Designing an antibody Fv against a Paraburkholderia transporter

The site on this Paraburkholderia transporter mixes greasy and charged side chains across helix, strand and loop. Covering such a surface displaces water, which pays off at nonpolar groups but is costly at polar ones left without a partner.

Target: MDTPTPRIRNQFHGRIVGIIRGEAHSEVDVSTAAGIFTSVIETRILDQLGLDAGAMVIAIVKSADVRLAMP

Starting Fv: VH: QVQLVQSGAEVKKPGASVKVSCKASGYTFTDYPMHWVRQAPGQGLEWMGYINANSGKAKYAQNFQDRVTMTRDTSISTAYMELSRLRSDDTAVYYCARLILLPPDDDDKDYWGQGTTVTVSS VL: DIVMSQSPSSLSASVGDRVTITCKSSQSLYYSDFDIYLVAWYQQKPGKSPKLLIYWANKLDSGVPDRFSGSGSGTDFTLTISSLQPEDFATYYCQQQYDGYTFGQGTKLEIK

Here is the predicted structure of the unmutated complex.
């Protein structure tokens, strides 16, 4: 049986506009066409990816974390 | 078409320094880190570090941290790797590379320069 | 530093053979945000720059023939060539991308 290739959903291309660096975790603000997303990422991983302000990134939100509300 | 074109071969004496250049074209230079990898004759690949082309900040492999400097000139889309206090075991081919980002998208491909041979001998 | 222990160091095989190459890392390479392992596999032919084959341990790079596959989890990873072709005789490297970008020692695949 073939296993379908999973698709990555809720992807927002953007640029890092701010970083609040912590010892273990950092807050990374990403400006996208859909607005500003904040990611909480392990500081080690942030450094491993070579990311800093001005870097092009993709903000990804798991489907389970998207909530719907009435306006 | 993405291309990474490196400077030519170098012959150096022990104790000297070498600076290898890598000119990028076909993409926005500042959007991607630039990696440096070397390979001694008959040996495997050895990652040396990367530079964030936008900020100019670099991360070095532990074995090179006291001898390597990575820089870039954004006006000519060129990255540089300088290795100081050369030893004979620094004889290798040195590559620049734009490695795939996380997460990859349709345009995010792995690209390597042609390599620069550095020979260190008395 | 994360050590990647690759085996075998060399391998002789015939066209059409199924070939496996293994890598073991000194620690887990799991990245929970994407539920992936940060491992890549590269092919290098003499006098040429390395070429990416596999990323995220099991995702085939575009343009790479589907006879190549990657598998594994935790610390143990495998590259498989299901039916070896003449152009597959090369040296293969695993690479961890979790902390630094260190390579395994390489596996030279030779024609028998």
């Amino acid at each position: 049986m073939d296993t379908p290739t999973p698709r990555i959903r809720n992807q927002f291309h953007g640029r890092i506009v701010g970083i609040i660096r912590g010892e273990a975790h950092s807050e990374v603000d990403v400006s996208t066409a859909a607005g500003i997303f904040t990611s909480v990422i392990e500081t080690r991983i942030l450094d491993q990816l070579g990311l800093d302000a001005g870097a092009m990134v993709i903000a990804i939100v798991k489907s389970a974390d998207v909530r719907l509300a009435m306006p | 078409q993405v291309q990474l074109v490196q400077s030519g071969a170098e012959v150096k004496k022990p104790g000297a320094s070498v600076k290898v250049s890598c000119k990028a074209s076909g993409y926005t230079f500042t959007d991607y880190p630039m990696h440096w990898v070397r390979q001694a004759p008959g040996q495997g690949l050895e990652w040396m570090g990367y530079i964030n082309a936008n900020s100019g900040k670099a991360k070095y492999a532990q074995n090179f941290q006291d001898r390597v400097t990575m820089t870039r000139d954004t006006s000519i889309s060129t990255a540089y790797m300088e290795l100081s206090r050369l030893r004979s075991d620094d004889t290798a081919v040195y590559y620049c590379a734009r490695l795939i980002l996380l997460p990859p998208d349709d345009d995010d491909k792995d690209y390597w320069g042609q390599g620069t041979t550095v020979t260190v001998s008395s | 530093d994360i050590v990647m222990s690759q085996s075998p160091s060399s391998l002789s095989a015939s066209v059409g053979d199924r070939v496996t190459i293994t890598c073991k890392s000194s620690q887990s390479l799991y990245y929970s945000d994407f539920d992936i392992y940060l491992v890549a596999w590269y092919q290098q032919k003499p006098g040429k720059s390395p070429k990416l084959l596999i990323y995220w341990a099991n995702k085939l790079d575009s343009g790479v023939p589907d006879r190549f596959s990657g598998s594994g989890s935790g610390t143990d990873f495998t590259l498989t060539i299901s039916s070896l072709q003449p152009e597959d005789f090369a040296t293969y490297y695993c690479q961890q991308q979790y902390d630094g970008y260190t390579f395994g020692q390489g596996t030279k695949l030779e024609i028998k």

HC and LC mark the binder's heavy and light chains, each numbered sequentially. All structures here are computer predictions, and all outcomes come from scoring their interfaces, with nothing measured. Each variant is made from the incumbent, the best design so far, and compared with it. The starting Fv has no reliable modelled position on the target.

Problem: What does HC Y50S + LC Y98T do by removing aromatic rings from CDR-H2 and CDR-L3?

Solution: Predicted binding is about the same, so the start remains the incumbent. Neither design docks reliably, leaving no contacts to compare.

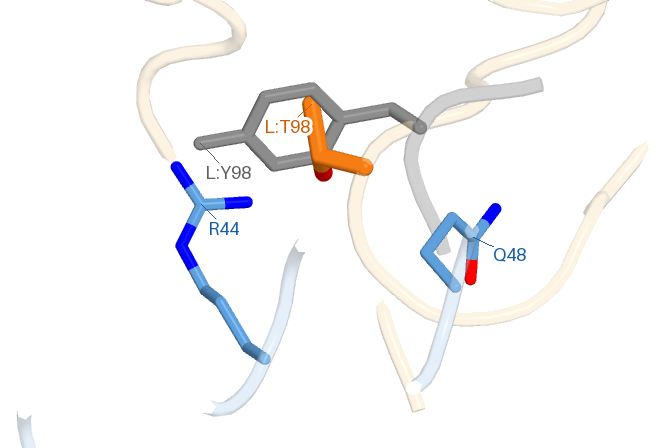
LC Y98T near target Arg44 and Gln48, with the old side chain gray, the new one orange and target residues blue. Throughout, dashed lines are the polar contacts of just the one model drawn; the text counts only contacts that most of the models share.

Problem: How does HC L101V + L102P, shortening two CDR-H3 leucines, fare?

Solution: It is inferior by the score and is dropped. Proline restricts a loop's backbone, but with placement still uncertain, no contact explains the result.

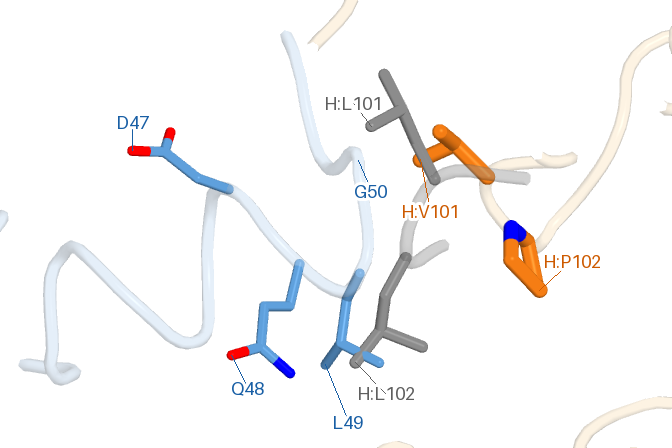
HC L101V + L102P near target Gln48 and Leu49, with the old binder overlaid on the new pose.

Problem: What follows when HC Y50K + P103E puts charges into CDR-H2 and CDR-H3?

Solution: The predicted effect is negative, and the incumbent stays. Again there is no trustworthy interface to interpret.

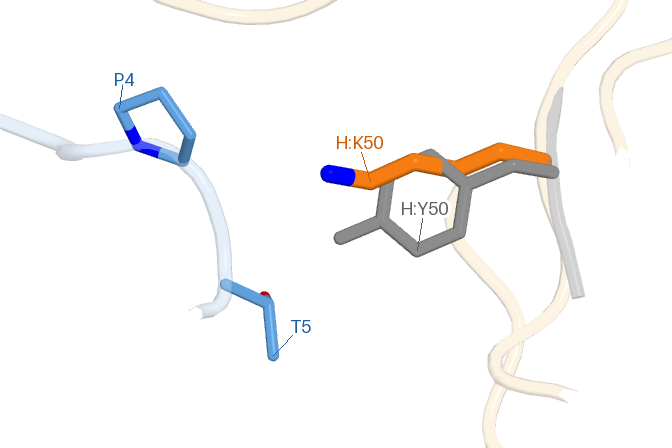
HC Y50K near target Pro4 and Thr5, with the old binder overlaid on the new pose.

Problem: What if HC D31S + D105G removes acids from CDR-H1 and CDR-H3?

Solution: Predicted binding is stronger, and this variant becomes the incumbent. A credible pose appears, with HC Ser31 against target Met56, while HC Gly105 has no lasting partner. Shedding negative charge may make the loops easier to bury, though neither mutation is tested alone.

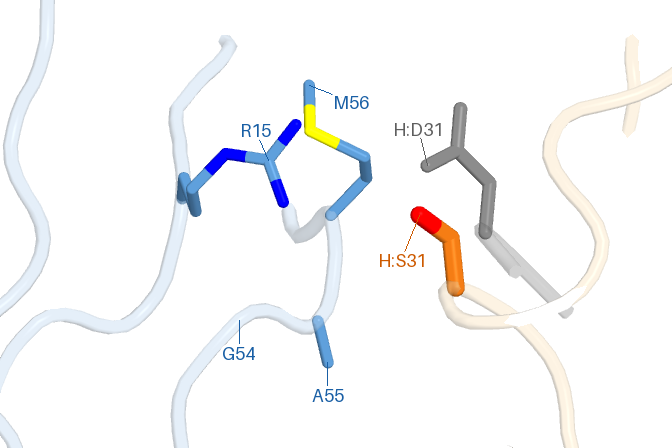
HC D31S beside target Gly54, Ala55 and Met56.

Problem: How does LC Y31H + Y98G, replacing tyrosines in CDR-L1 and CDR-L3, compare?

Solution: Predicted binding is far weaker, and the pose becomes uncertain. In the incumbent, LC Tyr31 rests on target Ile45, while LC Tyr98 lies against target Arg44 and hydrogen-bonds to it through both backbone and side chain. Together the rings probably anchor the light chain on this helix.

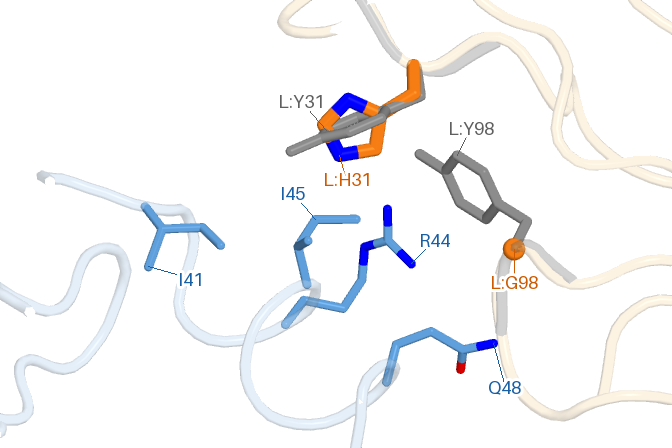
LC Y31H + Y98G near target Arg44 and Ile45, overlaid on the earlier pose.

Problem: What comes of HC N52Y + LC Y101M, in CDR-H2 and CDR-L3?

Solution: The variant is inferior by the score and no longer docks reliably. The incumbent's HC Asn52 hydrogen-bonds to the backbone of target Gly50, and LC Tyr101 to that of target Gln48, a residue it also leans on. Methionine lacks the hydroxyl, and tyrosine may be too long to replace asparagine.

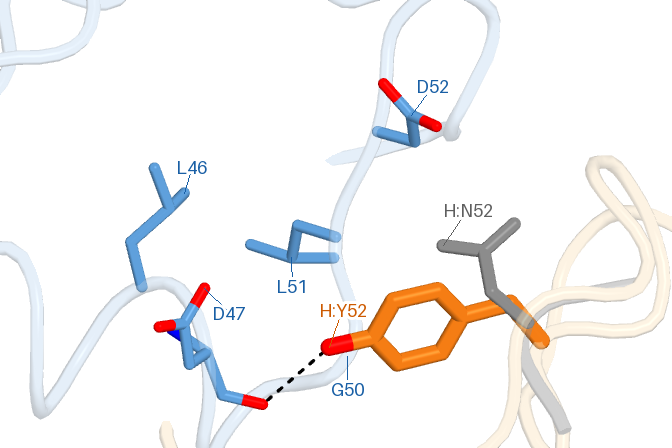
HC N52Y near target Asp47, Gly50 and Asp52.

Problem: What about HC N52D + L102F, an acid in CDR-H2 and a ring in CDR-H3?

Solution: The predicted effect is strongly negative. With the pose in doubt, neither the HC Asn52 bond to target Gly50 nor the HC Leu102 contact with target Leu49 has a clear replacement. Repulsion from nearby target Asp52 is plausible, but this pair cannot isolate it.

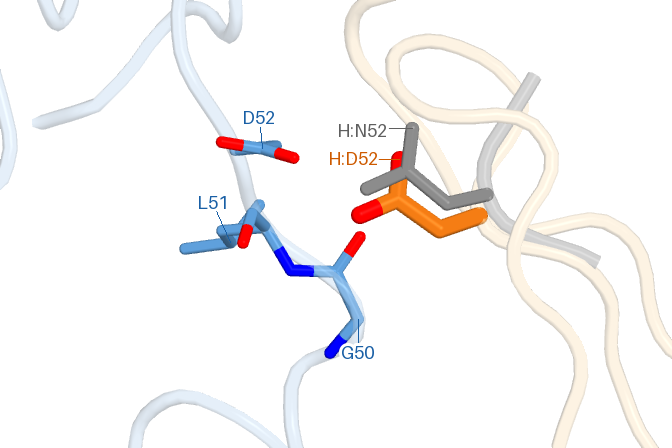
HC N52D near target Gly50 and Asp52, overlaid on the earlier pose.

Problem: How does HC P104M + LC V39L, in CDR-H3 and CDR-L1, perform?

Solution: It is superior by the score and is carried forward. Neither position holds a steady target contact before or after. The pose shifts, however, bringing HC Tyr50 against target Gln48 and LC Asp99 against target Arg44, which suggests an indirect effect through loop shape.

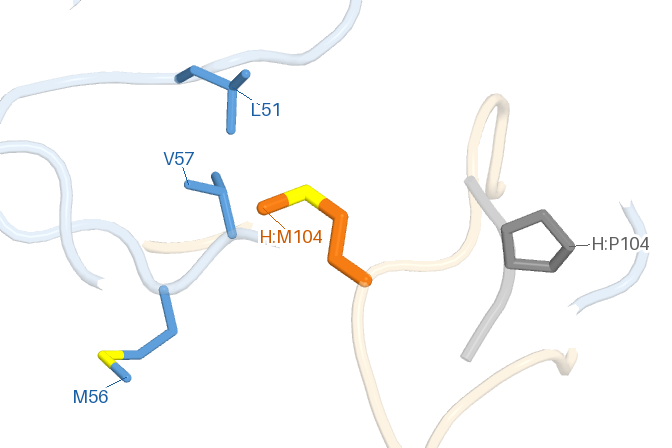
HC P104M near target Leu51 and Met56, with the old binder overlaid on the new pose.

Problem: What happens with HC P33F + M104V, in CDR-H1 and CDR-H3?

Solution: Predicted binding is much weaker, and no dependable pose remains. The incumbent's HC Pro33 fits against target Leu49 and Gly50, whereas HC Met104 has no regular partner. A phenyl ring may be too bulky for that close approach.

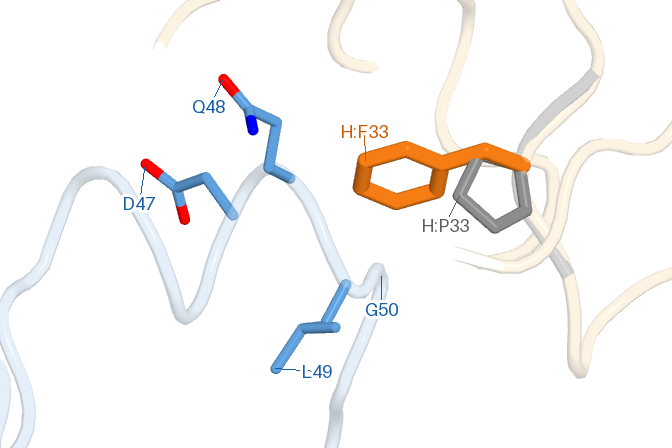
HC P33F near target Leu49 and Gly50, overlaid on the earlier pose.

Problem: And HC P33Y + LC W56L, in CDR-H1 and CDR-L2?

Solution: By the score it is far inferior, again with uncertain docking. LC Trp56 only grazes target Pro4 in the incumbent. Two setbacks with aromatics replacing HC Pro33 suggest crowding there, although each includes a second mutation.

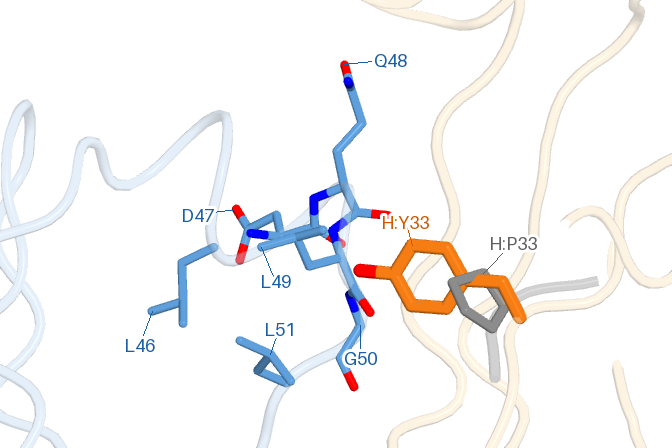
HC P33Y near target Gln48, Leu49 and Gly50, overlaid on the earlier pose.

Problem: What does HC L102V + LC Y101I do by trimming both CDR3 loops?

Solution: Predicted binding is weaker. HC Val102 still reaches target Leu49, but LC Ile101 gives up tyrosine's contact with target Gln48, and HC Pro33 parts from target Gly50. As with LC Y101M, the missing tyrosine is a likely contributor.

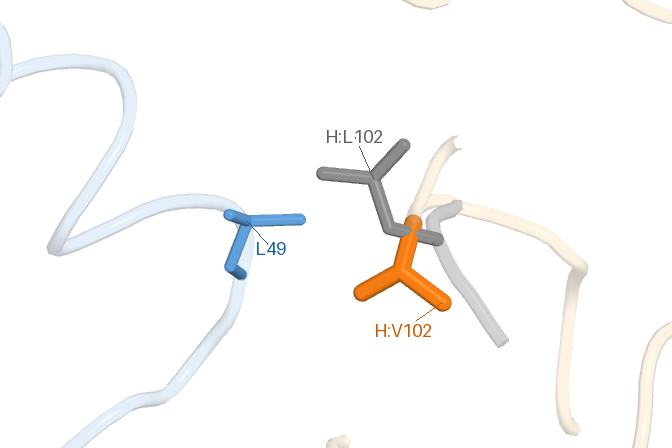
HC L102V beside target Leu49.

Problem: What if HC G56D + K109I adds an acid to CDR-H2 and takes a base from CDR-H3?

Solution: The predicted effect is strongly positive, making this the incumbent. Neither position steadily touches the target, before or after. Elsewhere, HC Ala53 gains a backbone-to-backbone hydrogen bond with target Gly50, and HC Met104 reaches target Ile8. Packing lapses between HC Pro33 and target Leu49, HC Tyr50 and target Gln48, and LC Asp99 and target Arg44. The loops seem to settle into a better fit indirectly.

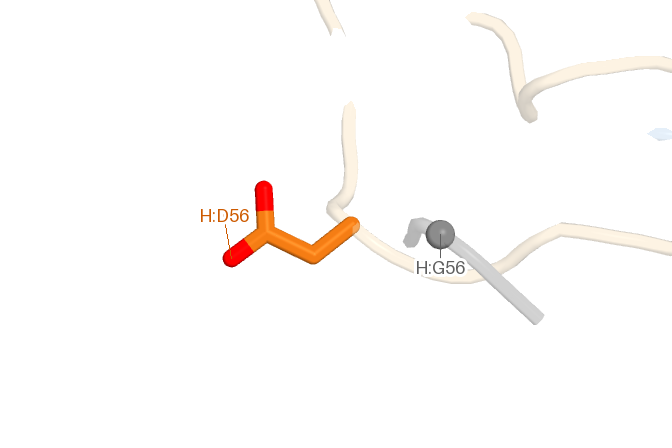
HC G56D, with no target residue near enough to draw.

Problem: How does HC M104I + LC K59T, in CDR-H3 and CDR-L2, compare?

Solution: The predicted effect is neutral, so the incumbent stays. HC Met104 touches target Ile8, Ile58 and Ile60, while isoleucine keeps only Ile60. LC position 59 stays out of contact. At target Arg44, LC Asp99 gains packing as LC Tyr98 loses its backbone bond, so the changes may offset one another.

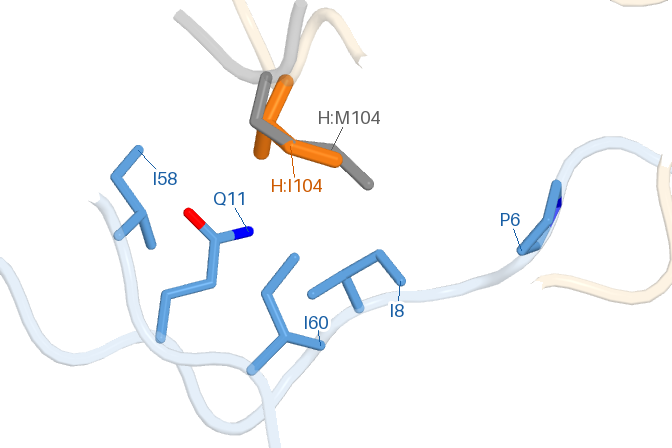
HC M104I near target Ile8, Ile58 and Ile60.

Problem: What results from HC S31N + L102F, enlarging residues in CDR-H1 and CDR-H3?

Solution: It is about level by the score and is not kept. HC Asn31 still touches target Met56 but loses serine's bond to that backbone and its contact with target Ala55. HC Phe102 spans target Ile45 as well as Leu49, and LC Asp99 meets target Arg44. The ring's acceptance here casts suspicion on HC N52D in the earlier pairing, though the background differs.

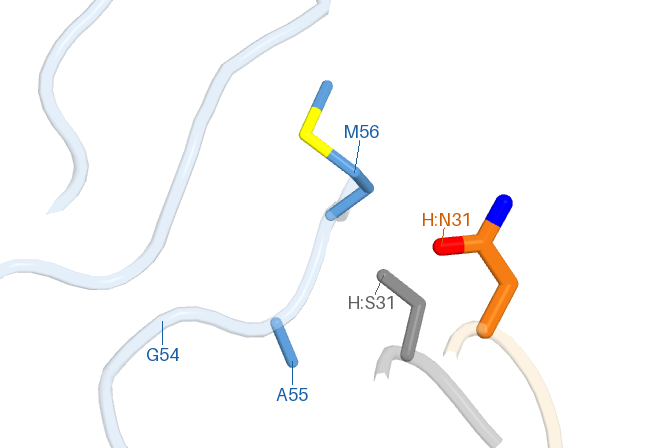
HC S31N beside target Ala55 and Met56.

Problem: What does HC L102K + M104W do with a charge and a large ring in CDR-H3?

Solution: Predicted binding is far weaker. HC Lys102 loses target Leu49, and HC Trp104 keeps only target Ile8. CDR-H2 also loosens: HC Asn52 loses its packing on target Gly50 and its bond to target Asp52, and HC Ala53 its bond to Gly50. Lysine probably suits the greasy patch poorly, and tryptophan's bulk may contribute.

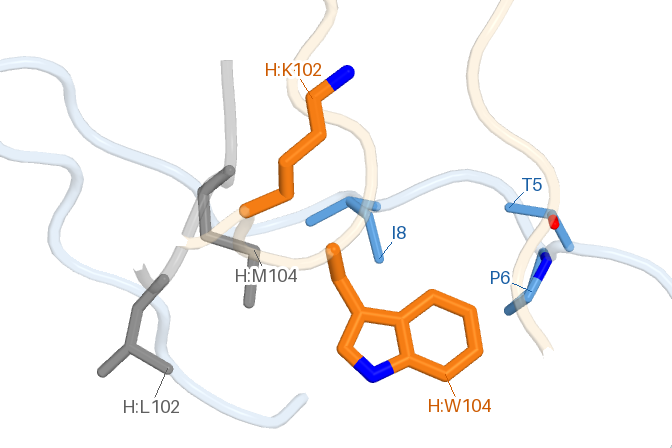
HC L102K + M104W with target Pro6 and Ile8, the old binder overlaid on the new pose.

Problem: How does HC Y50N + LC L38F, in CDR-H2 and CDR-L1, fare?

Solution: Predicted binding is stronger, and both mutations are kept. HC Asn50 forfeits tyrosine's hydrogen bond to the backbone of target Asp47, while LC Phe38 just brushes target Ile45, where leucine had no steady contact. These contacts do not readily explain the gain.

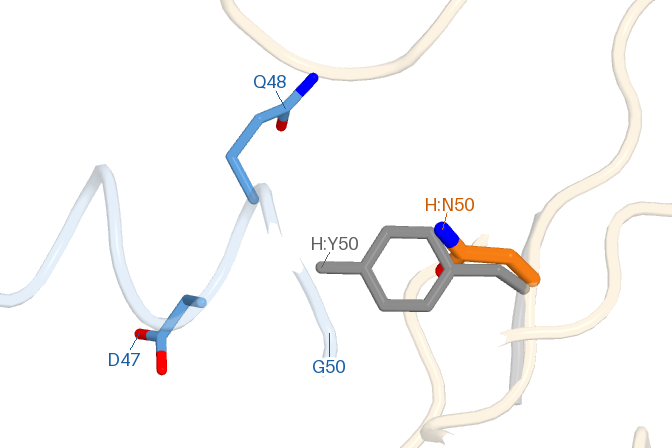
HC Y50N near target Asp47 and Gln48.

Problem: What follows when HC T28I + LC F34I puts isoleucine into both CDR1 loops?

Solution: Predicted binding is essentially unchanged, and the incumbent stays. HC Ile28 rests on target Met56 as threonine does, but LC Ile34 loses phenylalanine's contact with target Ile60. New packing by HC Ala53 on target Leu51 and HC Met104 on target Gln11 may compensate.

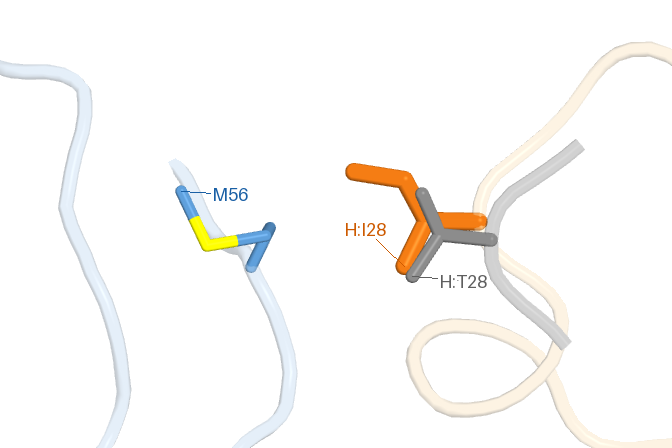
HC T28I beside target Met56.

The best design overall carries HC D31S + Y50N + G56D + P104M + D105G + K109I and LC L38F + V39L. Its predicted binding is far stronger than the start's, and its interface is confidently modelled.

Final Fv: VH: QVQLVQSGAEVKKPGASVKVSCKASGYTFTSYPMHWVRQAPGQGLEWMGNINANSDKAKYAQNFQDRVTMTRDTSISTAYMELSRLRSDDTAVYYCARLILLPMGDDDIDYWGQGTTVTVSS VL: DIVMSQSPSSLSASVGDRVTITCKSSQSLYYSDFDIYFLAWYQQKPGKSPKLLIYWANKLDSGVPDRFSGSGSGTDFTLTISSLQPEDFATYYCQQQYDGYTFGQGTKLEIK

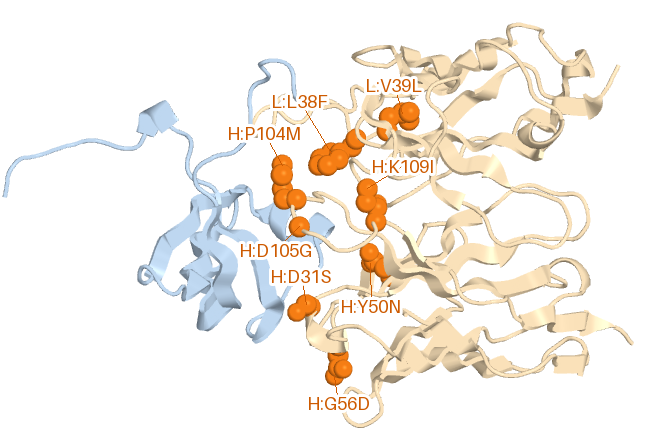
The whole final complex, with the target pale blue, the binder pale orange and side chains that differ from the start as orange spheres.

On the target's helix, the predictions favor tyrosines: LC Tyr31 at Ile45, LC Tyr98 at Arg44 and LC Tyr101 at Gln48. HC Lys57 adds a salt bridge to target Asp47, though it sits near the like charge of target Arg21. At the target's Gly50 to Asp52 loop, they favor compact HC Pro33 and hydrogen bonds from the small residues HC Asn52 through Ser55. HC Ser31 suits the backbone of target Met56, with HC Thr28 packing alongside.

Nonpolar side chains are favored at HC 101 and 102, over target Leu49, and at HC 104, by target Ile8 and Ile60. Leucine or phenylalanine serves at 102, and methionine or isoleucine at 104. Loop positions without direct contacts matter too. Since every mutation is tested in a pair, the cautions are inferences: avoid aromatics at HC 33, an acid or large ring at HC 52, charge with added bulk at HC 102 and 104, and removal of the contacting light-chain tyrosines.